User: I have a minibinder designed against the HTH-type transcriptional regulator TtuA. How does it sit on its target?

Starting design: MEVRVEKMEEPGLYRITIRDPETGEEITVYLYYGGSIVLFYKDEDGNLFLNYDPDDPLYRAFMEFLAYPRNRRRIRRGIREAREE

Target: MRLDQLSGIVAFLKVAETKNFTRAAAELGVTPPSLSEAVKGLEERLGIRLLNRTTRSVGLTEAGAAYLARVRPAAEEIQAAGIALAEAKDRPAGTLRLSLPWIAGPLLIEPLMGKFLAAYPDIRLDLVFDDTFVDIAAVGFDAGVRIGELLDADMIALRATGALKNAVLASPAYLAEHGTPLCPADLVDHRCIAYRFSSTRTVSQWDLVEDGREYGFTPDPHFSANTMPLVVEAAAQGVGLAYTTERLASRHLHDRSLVKVLETFCPTLDPLYVYYPSRRLVPPKLRAFLNFIRAEPN

In silico complex, binder last:
């Protein structure tokens, strides 16, 4: 690999990110003509045009988009490899930044966080709860947590739980007053508590199965919240029906403050997985966390 | 929701259309799928742009769609089928 090949790749990546030669040049500390020459040199060596350079915009060709998609993760892994080697001789320390769905708080983090931080006093946990998908490498997360298999095949997935099961939940008092729904069609006559995605404010659908078919039911809520634990507590107080994993409501099911309804219409879900890039050296802070998950069955 | 996956001319690029059959509302995203995934939007001139803006409604909608494992399975299946054609 030639030195000017690497500079052309860096230039190309910055231009694609900023969509602007002048801004990219400023961020890299070079002149716009120098940056343009670096990208042109790369294109000439590849024999492929990567950018469209019209008078008003800088966009990618299809070939440029495909090239970007392959070289950006590679560039990130080159950078990460150097960081991981520098950290390899040190005890686990530093900020461990995780992207997680709300249900991972009670299901994964709460059972281990006390023991983990006692064992690794130099680690700082930075937990970002967001039920939407996120590109963990691009945003600077060390790992992500999600239910089920990822779309991205280049991630290693460590199982963190057994299979999950969704449930529709209600308090006995609510059912005594409003009746028990016997099928999904009955839900229109019930008070359905909604979880809302924080970023979009969209009401989350209830995944149901009827006659072998999966579908999403959208509640019309009188009560909604952007945290799943509060949705469960509202149901326990008789506000209405809630829908979440059984594991989030384990305490309420044990003490009978909540019961399950519509059981045959609720699917079994894949486990929670912790995922991280497959081509990186695992920093000691992340390895420590992964080992805790392996040692503490959930 | 209805999911349609189409190959673009460049190998590894796909156009994914997600349509709500009740409202007729539709989003279209452009995706590279070759191990890792990368998301793009496309302008009127056919130029592709890397999409990282967490405040962009299209980006948010697609990331929310991906939150559901069943939808990730649908996209994987659609890509597999498009490759076999």
């Amino acid at each position: 690999m030639r030195l000017d090949q690497l500079s052309g790749i860096v230039a190309f990546l910055k231009v694609a990110e900023t969509k602007n030669f002048t801004r990219a040049a400023a961020e890299l500390g070079v002149t716009p003509p120098s940056l343009s020459e670096a990208v042109k040199g790369l294109e000439e060596r590849l024999g492929i045009r990567l950018l469209n350079r019209t008078t008003r915009s800088v966009g990618l060709t299809e070939a440029g988009a495909a090239y970007l998609a392959r070289v950006r993760p590679a560039a990130e892994e080159i950078q990460a490899a150097g960081i991981a080697l520098a950290e390899a001789k040190d005890r686990p320390a530093g900020t461990l930044r995780l992207s997680l769905p709300w249900i991972a708080g009670p299901l994964l983090i709460e059972p281990l966080m006390g023991k983990f931080l006692a064992a690794y006093p130099d680690i700082r946990l930075d937990l970002v709860f967001d039920d939407t998908f996120v590109d963990i490498a691009a945003v600077g997360f060390d790992a992500g947590v999600r239910i089920g298999e990822l779309l991205d095949a280049d991630m290693i997935a460590l199982r963190a739980t057994g299979a999950l099961k969704n449930a529709v939940l209600a308090s006995p008092a609510y059912l005594a007053e409003h009746g028990t729904p016997l099928c999904p069609a009955d839900l229109v006559d019930h008070r359905c508590i909604a979880y809302r995605f924080s970023s979009t404010r969209t009401v989350s659908q209830w995944d149901l199965v009827e006659d072998g078919r999966e579908y999403g039911f959208t509640p019309d809520p009188h009560f909604s919240a952007n945290t799943m634990p509060l949705v469960v507590e509202a149901a326990a107080q008789g506000v209405g029906l809630a829908y979440t994993t059984e594991r989030l409501a384990s305490r309420h099911l044990h003490d009978r403050s909540l019961v399950k309804v519509l059981e045959t219409f609720c699917p079994t879900l894949d486990p929670l997985y912790v995922y991280y890039p497959s081509r990186r050296l695992v920093p000691p802070k992340l390895r420590a966390f992964l080992n805790f998950i392996r040692a503490e069955p959930n | 929701m209805e999911v349609r996956v189409e190959k673009m001319e460049e190998p590894g690029l796909y156009r994914i259309t997600i349509r709500d059959p009740e409202t007729g509302e539709e989003i279209t995203v452009y995706l590279y799928y070759g191990g890792s995934i990368v998301l793009f939007y496309k302008d009127e001139d056919g130029n592709l742009f890397l999409n990282y803006d967490p405040d962009d409604p299209l980006y948010r909608a697609f990331m929310e769609f991906l939150a559901y494992p069943r939808n990730r399975r649908r996209i994987r299946r659609g890509i597999r089928e498009a490759r076999e054609e």

Reply: The binder's sheet and nearby loops lie against the target's stretch from Val58 to Arg72, with binder Leu48 pairing backbones with target Leu60. Its helices cover target Phe133, Leu151 and Phe197, and arginines on the second helix reach target backbone and acidic side chains. All structures and binding effects here come from computation, not measurement.

Each mutant is built on the incumbent, the best design so far, and its changes are kept only if it comes out ahead.

User: What does R73N do?

Reply: It is predicted to weaken binding greatly. Binder Arg73, on the second helix, forms a salt bridge with target Glu214. Asparagine is shorter and neutral, so losing that attraction is a plausible cause, though the mutant cannot be placed reliably.

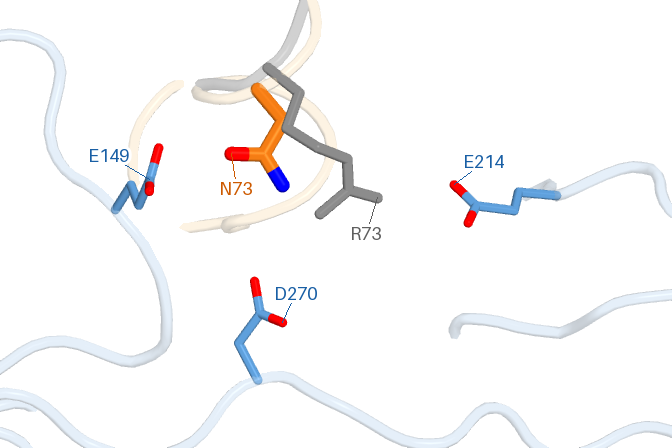
R73N near target Glu149, Glu214 and Asp270, with the old side chain gray, the new one orange and target residues blue. Dashes in these pictures mark polar contacts in a single prediction; the text follows the consensus of the predictions, so the two can differ.

User: And K42F?

Reply: This mutant comes out behind in the prediction. Binder Lys42, on the fourth strand, only grazes target Glu62. Its positive charge may help near that acid, but the mutant's placement is uncertain and the contacts explain little.

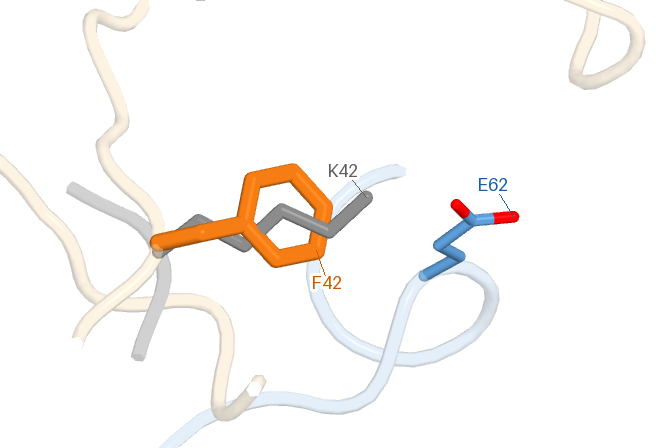
K42F beside target Glu62.

User: How about F49L/E64Q?

Reply: Predicted binding is about unchanged. On the binder's fifth strand, Leu49 still meets target Lys19 but gives up phenylalanine's packing on Val58 and Gly59. On the first helix, Gln64 keeps glutamate's contact with target Phe197 and hydrogen bond to Thr200, adding a bond to Thr202. The negative charge seems dispensable.

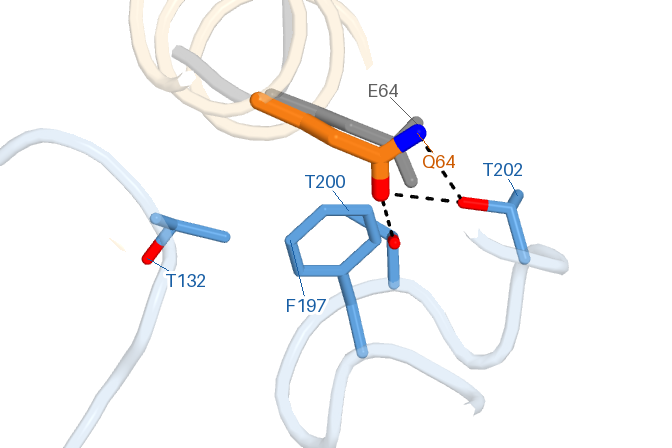
E64Q among target Thr132, Phe197, Thr200 and Thr202.

User: What happens with L48A/R72K?

Reply: It is far less likely to bind, by the model, and has no dependable bound arrangement. Binder Leu48 rests against target Glu62 and Ala65, while binder Arg72 hydrogen-bonds to the backbone of target Ile147 and Glu149. Alanine offers less bulk and lysine lacks arginine's broad bonding group, so either could be responsible.

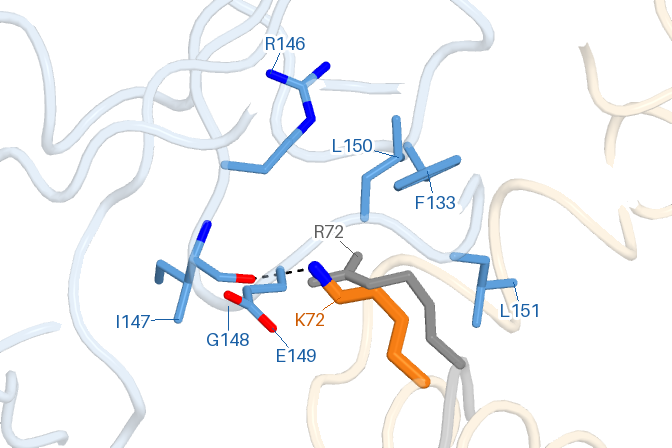
R72K beside target Phe133 and the stretch from Arg146 to Leu151.

User: And E10K/E64Q?

Reply: It is expected to be a much weaker binder. Binder Glu10, in a loop, lies against target Glu62, Ala63 and Ala66. Since E64Q is tolerated alongside F49L, suspicion falls on Lys10. Yet charge alone should favor lysine near an acid, and there is no trustworthy structure to explain the loss.

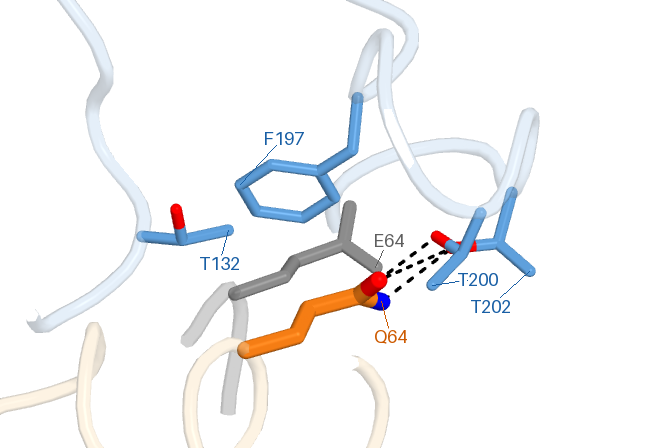
E64Q with target Thr132, Phe197, Thr200 and Thr202.

User: What about E9K/M63E?

Reply: The pair is predicted to impair binding severely, leaving the placement unclear. Binder Glu9 bonds through its backbone to target Glu62, and binder Met63 both pairs backbones with target Phe133 and nestles against it. A charged glutamate probably suits that aromatic neighbor poorly, but neither change is isolated.

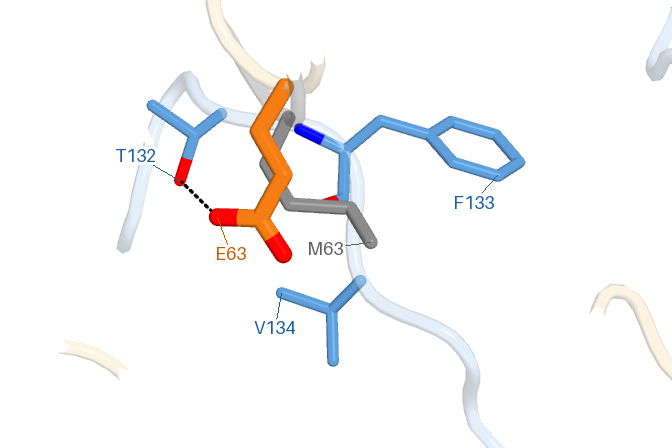
M63E beside target Thr132, Phe133 and Val134.

User: How does E10M/I37T fare?

Reply: It comes out ahead in the prediction and becomes the incumbent, so both changes carry forward. Binder Met10 keeps the backbone hydrogen bond to target Glu62 and the packing on Glu62, Ala63 and Ala66. A nonpolar chain may suit those alanines better than glutamate or lysine does. On the fourth strand, Thr37 only brushes target Leu151 and Asp152, where isoleucine packs. The credit cannot be divided.

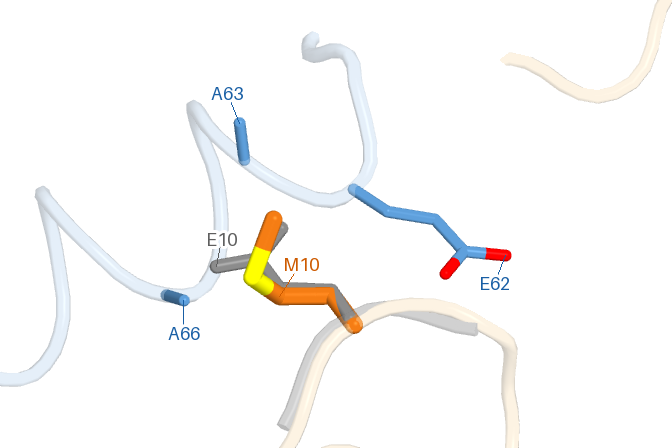
E10M against target Glu62, Ala63 and Ala66.

User: What does F49V/L50E do?

Reply: It comes out roughly level in the prediction. Binder Val49 retains only target Lys19, while binder Glu50 trades leucine's packing on target Leu68 for a salt bridge with target Arg72. Polar contacts shift elsewhere too, so gains and losses may cancel.

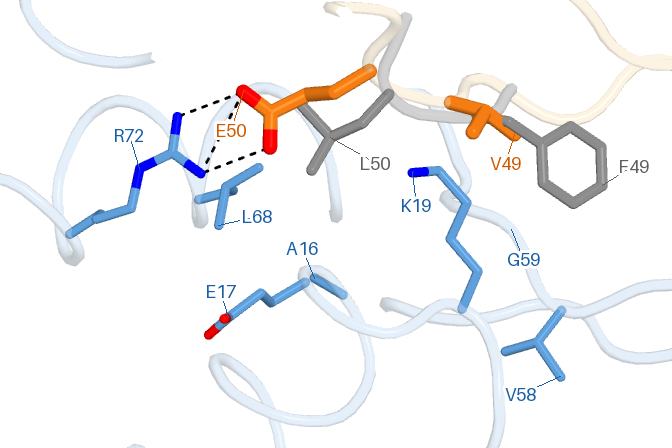
F49V/L50E near target Lys19, Val58, Gly59, Leu68 and Arg72.

User: And Y32I?

Reply: This change is predicted to weaken binding sharply. Binder Tyr32, on the third strand, covers Ala66, Ala69 and Arg70 of a target helix. Isoleucine reaches Ala65 instead of Arg70, and binder Leu13 loses contact with target Ala65. The broad ring probably fits this surface better than a short, branched chain.

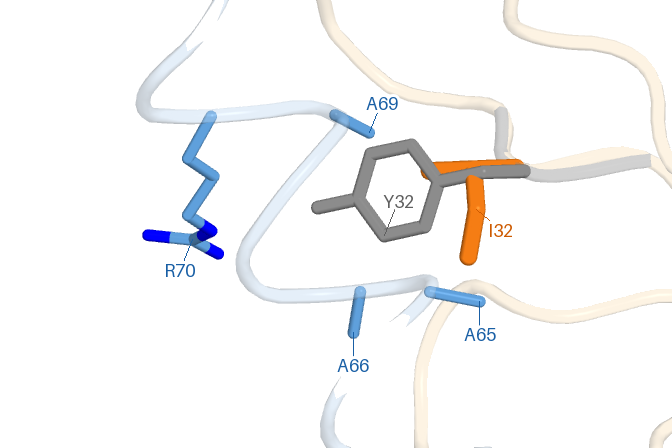
Y32I against target Ala65, Ala66, Ala69 and Arg70.

User: What about L66M/A67D?

Reply: The mutant falls far behind in the prediction. On the binder's first helix, Met66 keeps leucine's partners, target Phe133 and Leu151. Asp67 meets target Phe197 as alanine does and adds a bond to Phe133's backbone, but binder Gly35 loses its backbone bonds to target Ala153 and Asp154. Putting a charge among aromatic rings may cost more than the new bond repays.

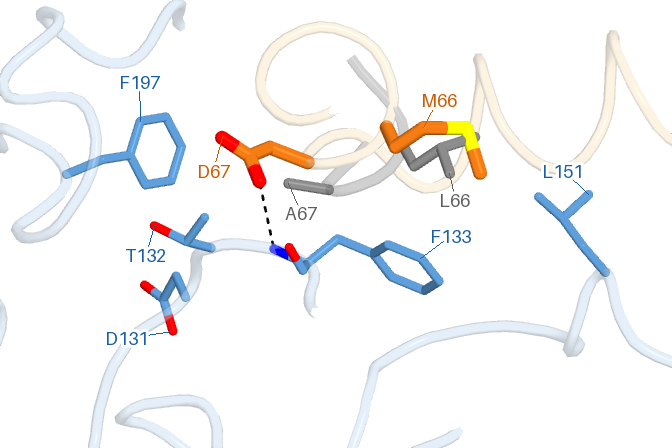
L66M/A67D among target Asp131, Thr132, Phe133, Leu151 and Phe197.

User: How about F49M/Y52G?

Reply: It is about as likely to bind as the incumbent, by the model. Binder Met49 preserves phenylalanine's contacts with target Lys19, Val58 and Gly59. In the incumbent, loop residue Tyr52 hydrogen-bonds to the backbone of target Glu17, whereas glycine makes no lasting contact. That suggests the tyrosine contributes little.

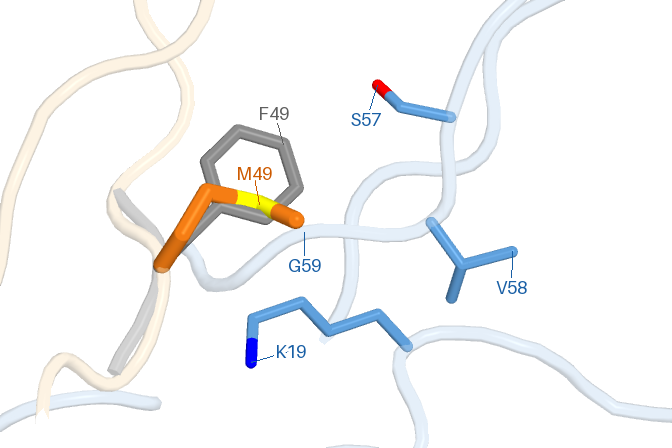
F49M beside target Lys19, Ser57, Val58 and Gly59.

User: And A67D alone?

Reply: It is expected to be a weaker binder. Binder Ala67 sits against target Phe197, but aspartate only skims that ring and target Asp131, and binder Leu66 loses target Phe133. A small, uncharged residue seems preferable. The loss is milder than with L66M/A67D, suggesting that methionine adds a cost there.

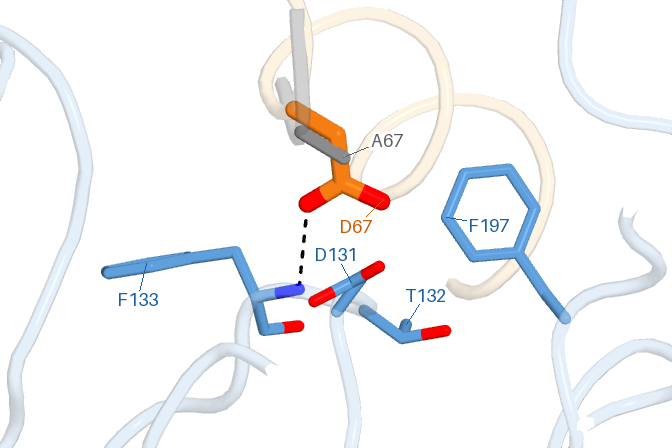
A67D near target Asp131, Thr132, Phe133 and Phe197.

User: What happens with E9S/L48T?

Reply: Binding is predicted to be greatly impaired. Binder Ser9 and Met10 lose their backbone bonds to target Glu62. Binder Thr48 loses leucine's backbone pairing with target Leu60 and its packing on Leu60, Glu62 and Ala65. Side chains may thus help hold backbones in position, though either change could drive the loss.

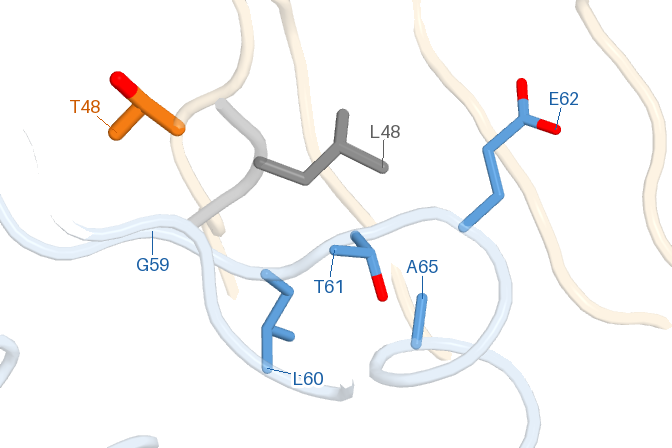
L48T near target Gly59, Leu60, Thr61, Glu62 and Ala65.

User: And L50Y/R72Q?

Reply: By the model, this mutant is less likely to bind. Binder Tyr50 keeps target Leu68 and spreads onto target Ala16, Glu17 and Arg72, but loses the backbone bond to Lys19. Binder Gln72 gives up arginine's bonds to the backbone of target Ile147 and Glu149. Either loss could outweigh the added packing.

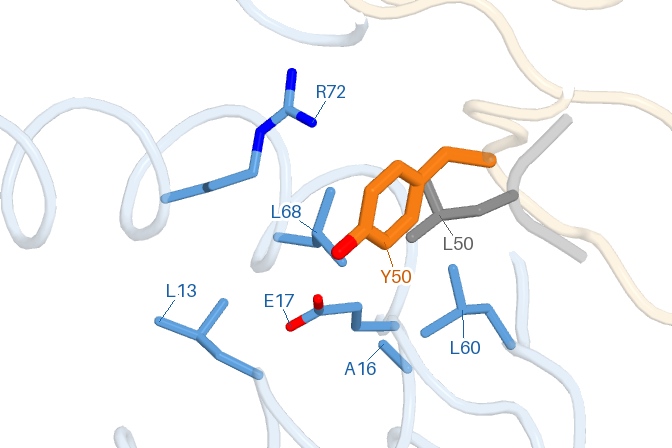
L50Y among target Ala16, Glu17, Leu68 and Arg72.

User: What does Y52E do?

Reply: It is predicted to strengthen binding, and it joins the incumbent. Binder Glu52 exchanges tyrosine's bond to target Glu17 for a salt bridge with target Arg72 and contact with Ala138. Elsewhere, binder Arg76 gains a salt bridge with target Glu149. These attractions apparently outweigh the nearby negative charge of target Asp135 and the backbone bonds lost by binder Gly35 and Ser36.

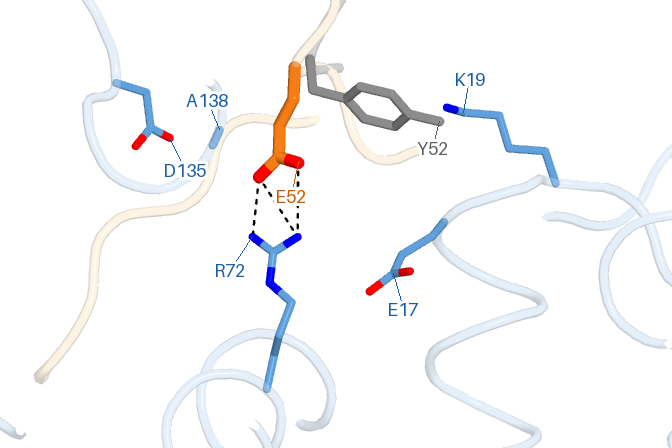
Y52E near target Glu17, Lys19, Arg72, Asp135 and Ala138.

User: How about L66F?

Reply: It comes out behind in the prediction. Binder Phe66 touches target Phe133 and Leu151 just as leucine does, but binder Ala67 loses target Phe197 and binder Arg76 loses its salt bridge. The larger ring may nudge the helices out of position.

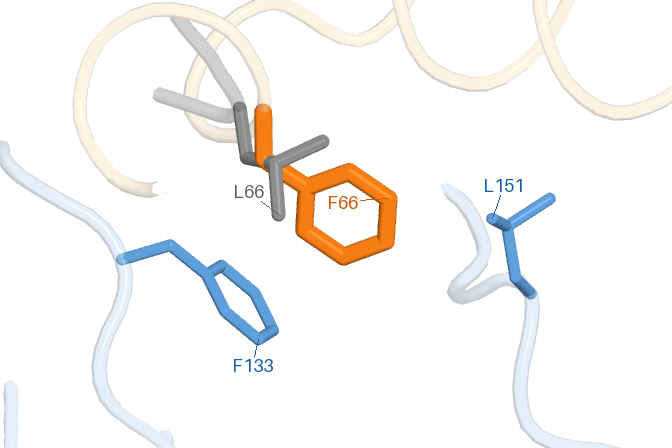
L66F against target Phe133 and Leu151.

User: Which design is best overall, and what does this target want?

Reply: The best carries E10M/I37T/Y52E. It is expected to be a much stronger binder than the start, and its interface is modelled with confidence.

Its sequence: MEVRVEKMEMPGLYRITIRDPETGEEITVYLYYGGSTVLFYKDEDGNLFLNEDPDDPLYRAFMEFLAYPRNRRRIRRGIREAREE

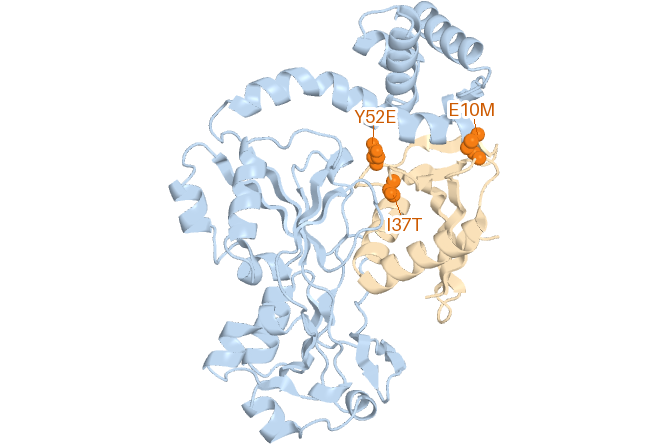
The whole final complex, with the target pale blue, the binder pale orange and the E10M/I37T/Y52E side chains as orange spheres.

On the binder's sheet side, the predictions favor an aromatic ring at 32 and, on evidence from paired changes, leucine at 48 and nonpolar Met10 together with Thr37. They also favor an acid at 52, facing target Arg72. On the binder's helices, they favor snug nonpolar residues against target Phe133, Leu151 and Phe197: Leu66, Ala67 and probably Met63. Arginine is preferred at binder position 73, near target acids, and probably at 72, where it bonds to target backbone.

Binder position 49 appears to accept various nonpolar side chains. The predictions argue against aspartate at binder position 67, extra bulk at 66, phenylalanine replacing Lys42, and changes that loosen the backbone pairing with target Leu60.